Reading side-chain substitutions in a nanobody against a MoaF-like protein

A histidine sits among tyrosines, tryptophans and aliphatic side chains on the strands of the target, a MoaF-like domain-containing protein from Pseudomonadota. This patch, a short helix and several acidic loops form the site for a 116-residue nanobody. Every structure and change in binding described here comes from computation, and none from experiment.

Target sequence: MTAIAFPAIGHVFRADYGERVYRVAFDADGKTLRWAPFPAEDFDAAATTETYRSLPIRPGVFMVTWKEADGTTVTHVEDFEHDTVHASITLPDHTFLNLTGSWTRVD

Starting nanobody: QLQLVESGGGLVQAGGSMRLSCAASGTISDYDAGWHRQAPGKQRELVAKIVKRSIYYDDSVKGRFTISRDNTKNTVYLQMNSLKVEDTAVYYCAAESASFFGEEYWGQGTQVTVSS

The two are predicted to dock like this:
């Protein structure tokens, strides 16, 4: 069987955690993503670029990880079958966040 | 820990102008900075926000309010022109670390009262 492709490549998603909502665009290269908080009038002007890794967990479910310039680490479990995302985030001061949100394609 | 201190609020007649200032204890350019307001009995709402080179304004203030940032003074401003009675609120300066789920910091708020 062929390798499972990461379905977000080249597409834009909305990560809605309630009080925080983000737009996450996965670049066509399969290696970078761009994100910005909602609302942002000009996404390209607001966005931060990250280099990410994706790991297929099972069909329709991927672990997506990146580290940000300030030392923040983000682990997403993105469920494309149930439109959910689970995030574990460690901030530079060691604050540890565990969040669940909706994960929907918006392009 | 970023500290934010608002100033410049007060009483102003409708049609008037007022400038709010928000002094930051740290390097404000490392943050997404904004102004929120809360009128009595209402939920706090975003008024204006700077995210990198993108600026957002709520539709109710577009063309009347201007947000700006002076990185050498670590200060964020809100210039409010053509003030209306419905602009009466406590205005809060807010800053968010420019990271995914970055820390949020809030000022104590400054009262703006617009009289008819």
């Amino acid at each position: 069987m062929t390798a499972i492709a990461f379905p977000a490549i080249g597409h834009v998603f909305r990560a809605d955690y309630g009080e925080r909502v983000y737009r996450v665009a996965f670049d066509a290269d399969g290696k970078t993503l761009r994100w910005a908080p909602f609302p942002a009038e000009d996404f390209d002007a607001a966005a931060t670029t990250e280099t990410y890794r994706s790991l297929p967990i099972r069909p329709g479910v991927f672990m997506v990880t990146w580290k940000e310039a300030d030392g923040t680490t983000v682990t997403h479990v993105e469920d494309f079958e149930h439109d959910t995302v689970h995030a574990s985030i460690t901030l530079p001061d060691h604050t540890f966040l565990n969040l669940t949100g909706s994960w929907t394609r918006v392009d | 820990q970023l500290q934010l201190v608002e100033s410049g609020g007060g009483l102003v007649q409708a049609g008037g102008s007022m400038r709010l200032s928000c002094a930051a204890s740290g390097t404000i350019s490392d943050y997404d900075a904004g102004w929120h307001r809360q009128a009595p009995g209402k939920q706090r709402e975003l008024v204006a926000k700077i995210v990198k080179r993108s600026i957002y304004y709520d539709d109710s203030v577009k063309g009347r309010f201007t947000i700006s940032r002076d990185n050498t003074k670590n200060t964020v401003y809100l210039q409010m022109n053509s003030l209306k009675v419905e602009d009466t609120a406590v205005y809060y300066c807010a800053a968010e670390s420019a990271s995914f789920f970055g820390e949020e910091y809030w000022g104590q708020g400054t009262q703006v009262t617009v009289s008819s």

Numbering runs sequentially along each chain and follows no antibody scheme. At the start, the binder's CDR3 loop sets Phe100 and Phe101 against the strands, with Phe100 reaching the target's histidine, His76. CDR2 lies along the target's Pro37, Pro39 and the helix carrying Ala45 and Ala46. Each variant is built from and compared with the baseline, the best design so far.

The first variant combines p.Asp32Ile in CDR1 with p.Ser54Arg and p.Tyr56Ile in CDR2, and is predicted to bind far worse. In the baseline, binder Ser54 hydrogen-bonds to the backbone of target Glu41 and Asp42, Tyr56 rests on target Pro39, and Asp32 grazes target Pro37. The variant cannot be placed reliably, so its contacts are unknown and no single substitution can be blamed.

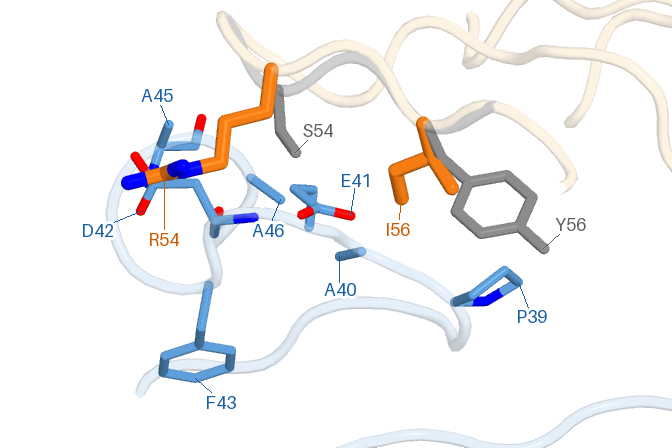
Substitutions p.Ser54Arg and p.Tyr56Ile are laid onto the baseline pose, with old side chains gray, new ones orange, and target residues including Pro39, Glu41 and Asp42 blue. Each close-up shows one of several predicted models, with close polar atoms joined by dashes; a bond that most other predictions lack is treated as absent in the text.

With p.Phe100Tyr in CDR3, the modelled interaction gets stronger, and this variant becomes the baseline. The ring keeps its place among target Tyr17, Tyr22, Trp35, Trp66, Val74, His76 and Ile89, and the backbone still bonds to target Glu68. Tyrosine adds hydrogen bonds to target Tyr17 and His76, while binder Ser99 gains contact with target Thr72. Burying a hydroxyl is costly unless it finds partners, and this largely hydrophobic pocket appears to supply them.

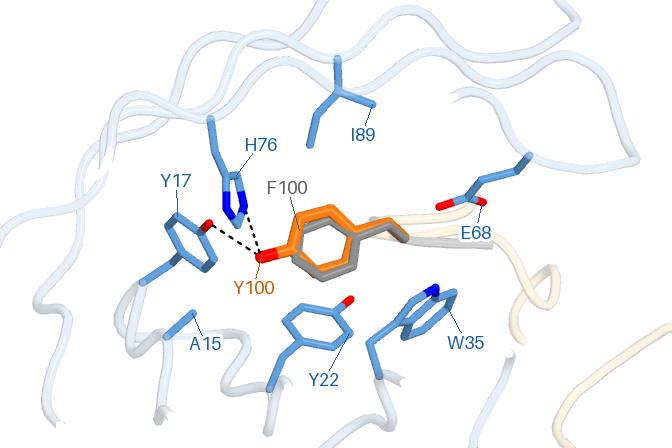
The p.Phe100Tyr substitution is shown with target Tyr17, Tyr22, Trp35 and His76.

At the same position, p.Tyr100Pro makes the modelled interaction much weaker. No dependable arrangement of the complex emerges. Proline has neither the aromatic ring that fills the pocket nor the hydroxyl, and it also restricts the backbone and removes its amide hydrogen. Any of these could unseat the loop.

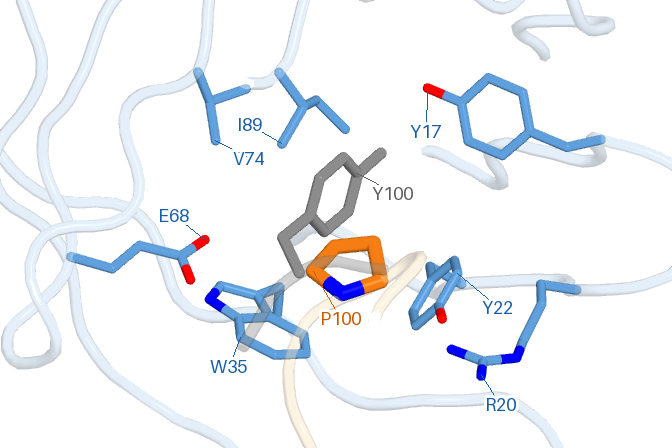
The p.Tyr100Pro substitution appears with target Tyr17, Tyr22, Trp35 and Glu68.

A variant carrying p.Asp32Ala, p.Ser54Tyr and p.Ser99Tyr is predicted to bind far worse. Both binder serines lie close against the target in the baseline, Ser54 by the helix and Ser99 on target Thr72. Large rings might crowd these spots, but the variant's position is too uncertain to confirm this or to separate the substitutions.

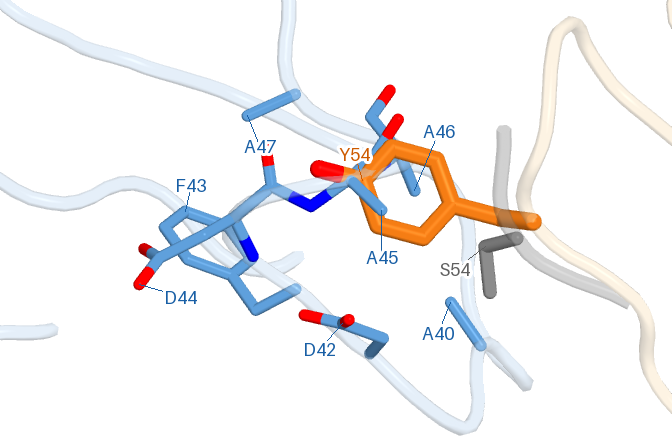
Overlaid on the baseline pose, p.Ser54Tyr is drawn beside target Asp42, Ala45 and Ala46.

On its own, p.Ser54Asn is predicted to bind worse. Asparagine preserves the hydrogen bonds to the backbone of target Glu41 and Asp42 and still touches target Ala45 and Ala46, but its packing shifts from target Asp42 to Ala40. Since the bonding partners are unchanged, the smaller serine probably just fits this corner more comfortably.

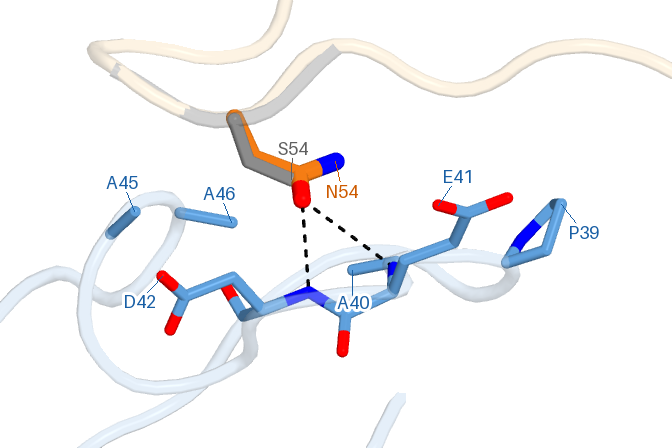
Target Ala40, Glu41, Asp42, Ala45 and Ala46 are shown around p.Ser54Asn.

The modelled interaction gets stronger with p.Phe101Tyr in CDR3, which is carried forward. Either ring lies against target Tyr17, Arg20, Leu97 and Leu99, with a backbone hydrogen bond to target Tyr22. Tyrosine loses packing against target Tyr22 and Ile89 and gains no hydrogen bond, so the contacts do not explain the improvement.

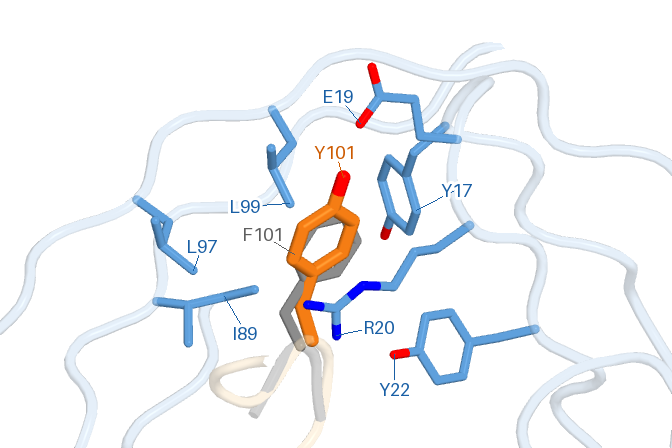
The p.Phe101Tyr substitution is shown among target Tyr17, Arg20, Tyr22, Leu97 and Leu99.

Restoring phenylalanine through p.Tyr100Phe makes the modelled interaction weaker. The ring keeps its neighbours and the backbone keeps its bond to target Glu68, but the hydrogen bonds to target Tyr17 and His76 disappear. The hydroxyl at binder position 100 is thus favored whether position 101 holds phenylalanine or tyrosine.

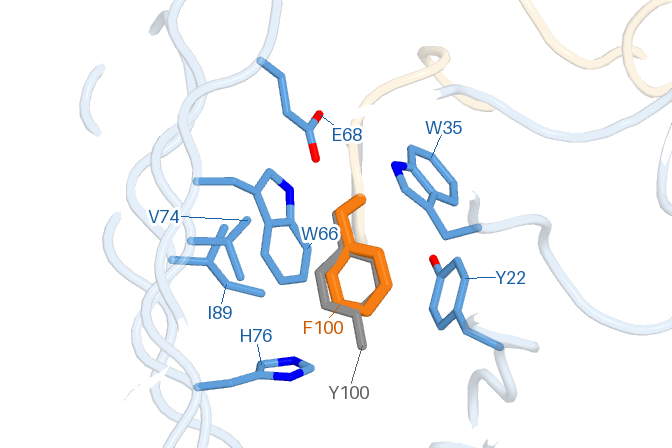
The p.Tyr100Phe substitution is drawn with target Tyr22, Trp35, Trp66 and His76.

Predicted binding stays about the same with p.Ser97Lys in CDR3, and the baseline keeps serine. That serine has no steady target contact, whereas lysine forms a salt bridge with target Asp70, and binder Tyr101 picks up contact with target Ile89. Meanwhile binder Ser99 loses its hydrogen bonds to target Asp70 and Thr72, along with its packing on the threonine. The gains and losses plausibly cancel.

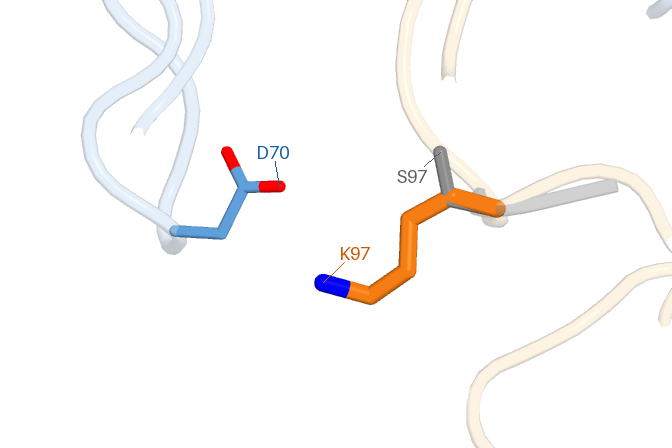
The p.Ser97Lys substitution appears beside target Asp70.

Farther along CDR3, p.Glu104Trp is predicted to bind far worse. Glutamate only brushes target Arg20, while tryptophan lies against it, so more contact is no guarantee of a better design. Losing a negative charge near the arginine, or disturbing the loop with a bulky ring, may be responsible, though the contacts do not settle it.

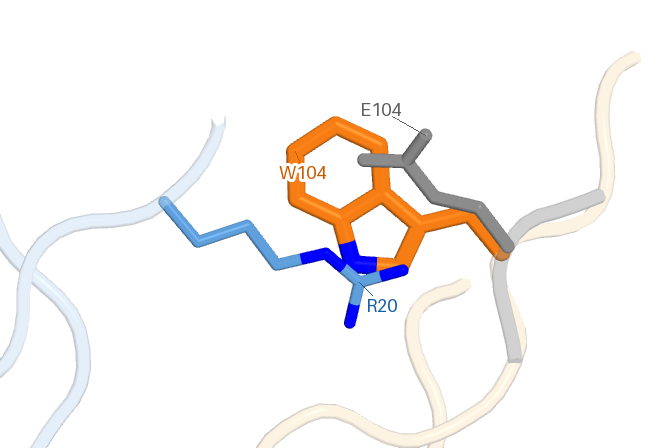
Target Arg20 is shown next to p.Glu104Trp.

Together, p.Asp32Phe, p.Tyr56Trp and p.Ala98Ser make the modelled interaction stronger, and all three enter the baseline. Where aspartate hardly reached target Pro37, binder Phe32 packs against both Pro37 and Trp35. Binder Trp56 covers target Pro39 as tyrosine did, and Ser98, like alanine, only skims target Trp35 and Glu68. A salt bridge between binder Lys62 and target Glu41 is lost. The added nonpolar contact at position 32 is an attractive explanation, but no variant isolates it.

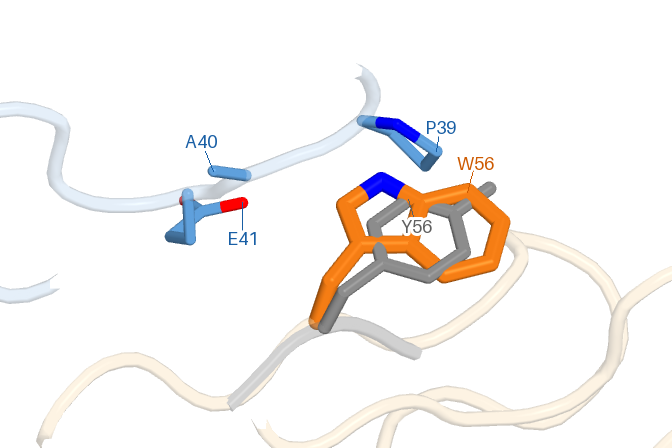
The p.Tyr56Trp substitution is shown with target Pro39, Ala40 and Glu41.

Changing consecutive CDR3 residues with p.Ser98Phe, p.Ser99Tyr and p.Tyr100Val gives a much weaker modelled interaction. The binder no longer settles convincingly on the target. Valine is probably too short for the pocket and has no hydroxyl to offer target Tyr17 and His76, while replacing binder Ser99 puts its bonds to target Asp70 and Thr72 at risk.

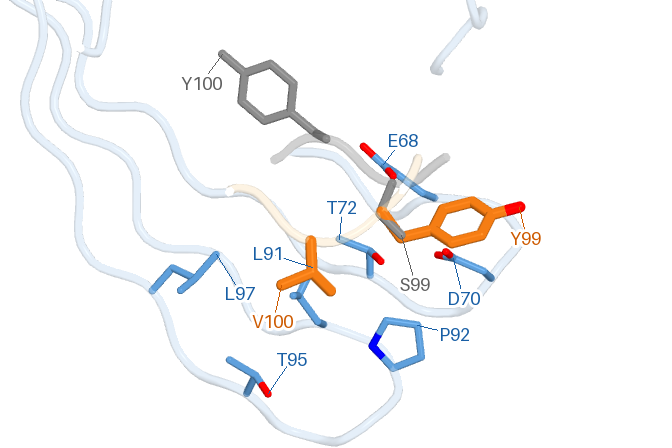
Laid onto the baseline pose, p.Tyr100Val and p.Ser99Tyr appear with target Glu68, Asp70, Thr72 and Leu91.

In CDR2, p.Val51Trp is predicted to bind far worse. Valine nestles against target Pro37 and Ala46. Tryptophan keeps the alanine contact and hydrogen-bonds to its backbone, but leaves the proline. Binder Lys52 loses its contact with target Ala46 and its bond to Thr48, and binder Arg53 loses its backbone bond to target Ala45. The large ring seems to displace this stretch of CDR2, at a cost that new contacts from binder Lys49 to target Pro39 and binder Glu96 to target Arg20 do not repay.

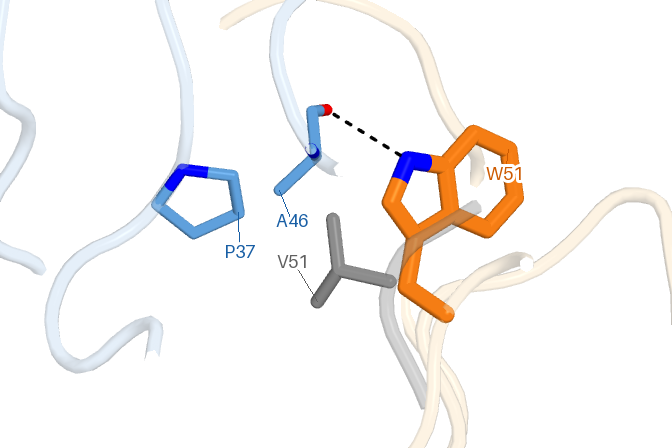
The p.Val51Trp substitution is drawn with target Pro37 and Ala46.

The modelled interaction gets much weaker when p.Val51Ile, p.Trp56Met and p.Tyr101Glu are combined. Without a trustworthy placement, only the baseline offers clues. Glutamate would bring a charge to where a ring lay against target Leu97 and Leu99, and methionine removes the flat face covering target Pro39. The effect of isoleucine cannot be told apart from these.

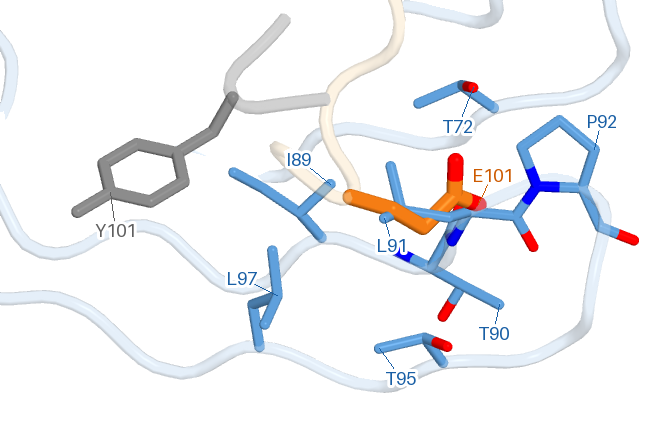
On the baseline pose, p.Tyr101Glu is shown near target Ile89, Leu91 and Leu97.

The p.Ser98Trp variant is predicted to bind worse. Despite its size, tryptophan makes only the same marginal contact with target Trp35 and Glu68 as serine does. The extra bulk finds no new partner, and the contacts leave the decline unexplained.

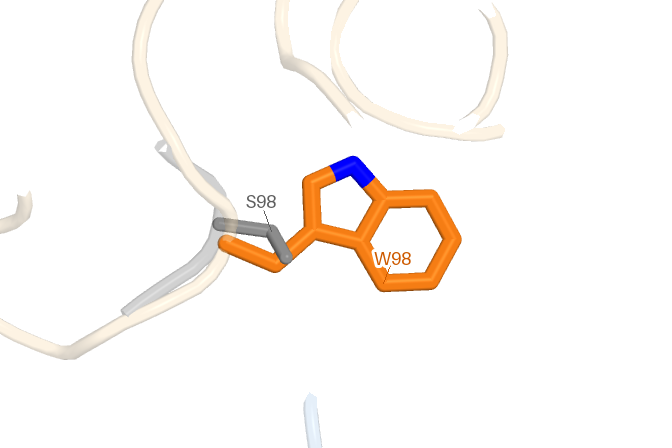
The p.Ser98Trp substitution is shown with no target residue near enough to draw.

With p.Trp56Tyr, p.Tyr100Phe and p.Gly102Ala, the design is predicted to bind far worse. Binder Tyr56 touches target Pro39 and Glu41, and binder Lys62 regains its salt bridge to that glutamate. Binder Phe100 lacks the bonds to target Tyr17 and His76 and trades contact with Ile89 for Val24, while Ala102 retains glycine's backbone bond to target Arg20. Removing the hydroxyl is unfavorable by itself, and the larger loss here suggests that at least one other substitution adds to it.

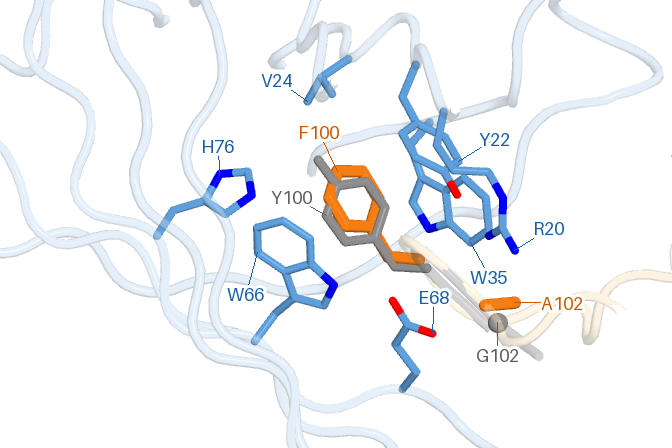
Substitutions p.Tyr100Phe and p.Gly102Ala appear with target Arg20, Tyr22, Val24, Trp35 and His76.

Combining p.Ser54His, p.Trp56Arg and p.Tyr100Phe leaves the modelled interaction much weaker. Binder His54 bonds to target Glu41 in place of serine's bonds to the target backbone. Binder Arg56 stays on target Pro39 and forms a salt bridge with Glu41, and Phe100 again lacks the hydroxyl's bonds. Elsewhere, binder Arg53 gains a bond to the backbone of target Asp44, while the binder's framework Leu46 leaves target Pro39. Pairing charges with the acidic loop apparently cannot offset the combined losses.

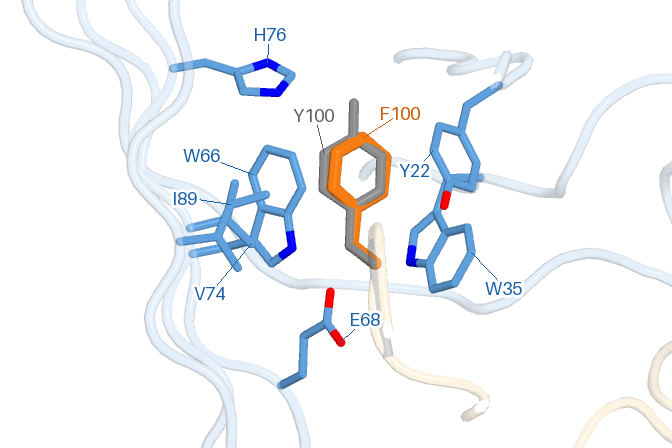
Target Tyr22, Trp35, Glu68 and His76 are drawn around p.Tyr100Phe.

The single substitution p.Gly102Val in CDR3 is predicted to bind far worse. The backbone hydrogen bond to target Arg20 survives, and binder Glu104 even gains packing and a salt bridge with that arginine, so lost contacts are no explanation. Glycine may permit a backbone shape or close approach that a side chain hinders, which would also fit the variant containing alanine here.

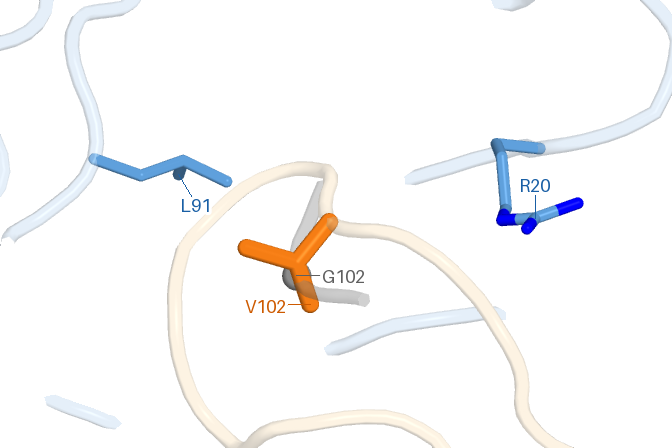
The p.Gly102Val substitution is shown with target Arg20 and Leu91.

For p.Lys52Arg with p.Tyr101Pro and p.Glu104Gln, the modelled interaction gets much weaker. How this variant would sit is unresolved. In the baseline, binder Lys52 lies along target Ala46 and Ala47 and bonds to Thr48, and binder Glu104 is at the fringe of target Arg20. Proline at 101 removes a ring and could break the backbone bond to target Tyr22, making it a plausible but unproven cause.

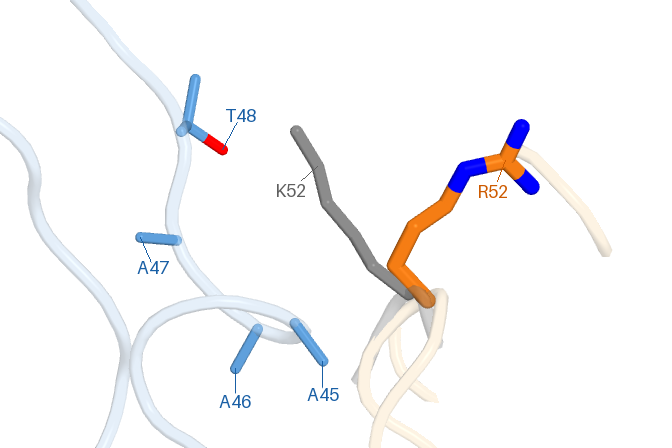
Superimposed on the baseline pose, p.Lys52Arg appears with target Ala45, Ala46, Ala47 and Thr48.

The best design overall carries p.Asp32Phe, p.Tyr56Trp, p.Ala98Ser, p.Phe100Tyr and p.Phe101Tyr. It is predicted to bind far better than the start, and its interface is modelled with confidence.

Final nanobody: QLQLVESGGGLVQAGGSMRLSCAASGTISDYFAGWHRQAPGKQRELVAKIVKRSIWYDDSVKGRFTISRDNTKNTVYLQMNSLKVEDTAVYYCAAESSSYYGEEYWGQGTQVTVSS

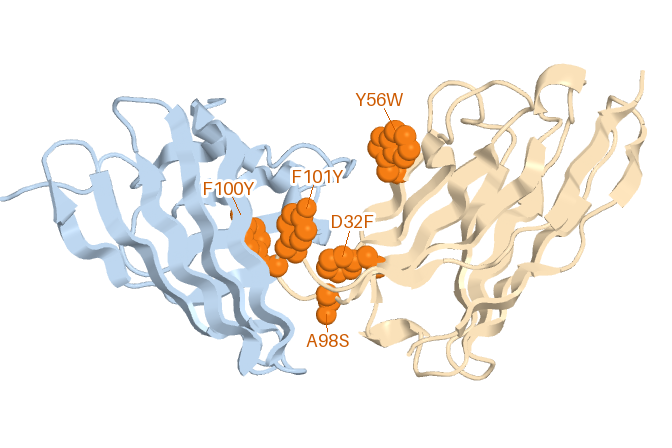
The whole final complex shows the target in pale blue, the binder in pale orange, and side chains that differ from the start as orange spheres.

Against this target, the predictions favor a binder anchored by an aromatic pair in CDR3. Tyrosine at 100 fills the hydrophobic pocket while bonding to target Tyr17 and His76, and tyrosine at 101 covers the adjoining surface by target Arg20, Leu97 and Leu99. Small residues flank the pair: Ser99 reaches target Asp70 and Thr72, and glycine is preferred at 102. In CDR2, compact Val51 and Ser54 are favored, with Lys52 and Arg53 following the target helix. Phe32 and Trp56 lay rings over the target's prolines, although their benefit is supported only as a set with Ser98.

The predictions disfavor proline at 100, tryptophan at 51, 98 or 104, valine at 102, and even the modest step up to asparagine at 54. An added salt bridge does not by itself signal better predicted binding. The favored designs extend packing or satisfy polar groups in the pocket while leaving the backbone hydrogen bonds of CDR2 and CDR3 in place.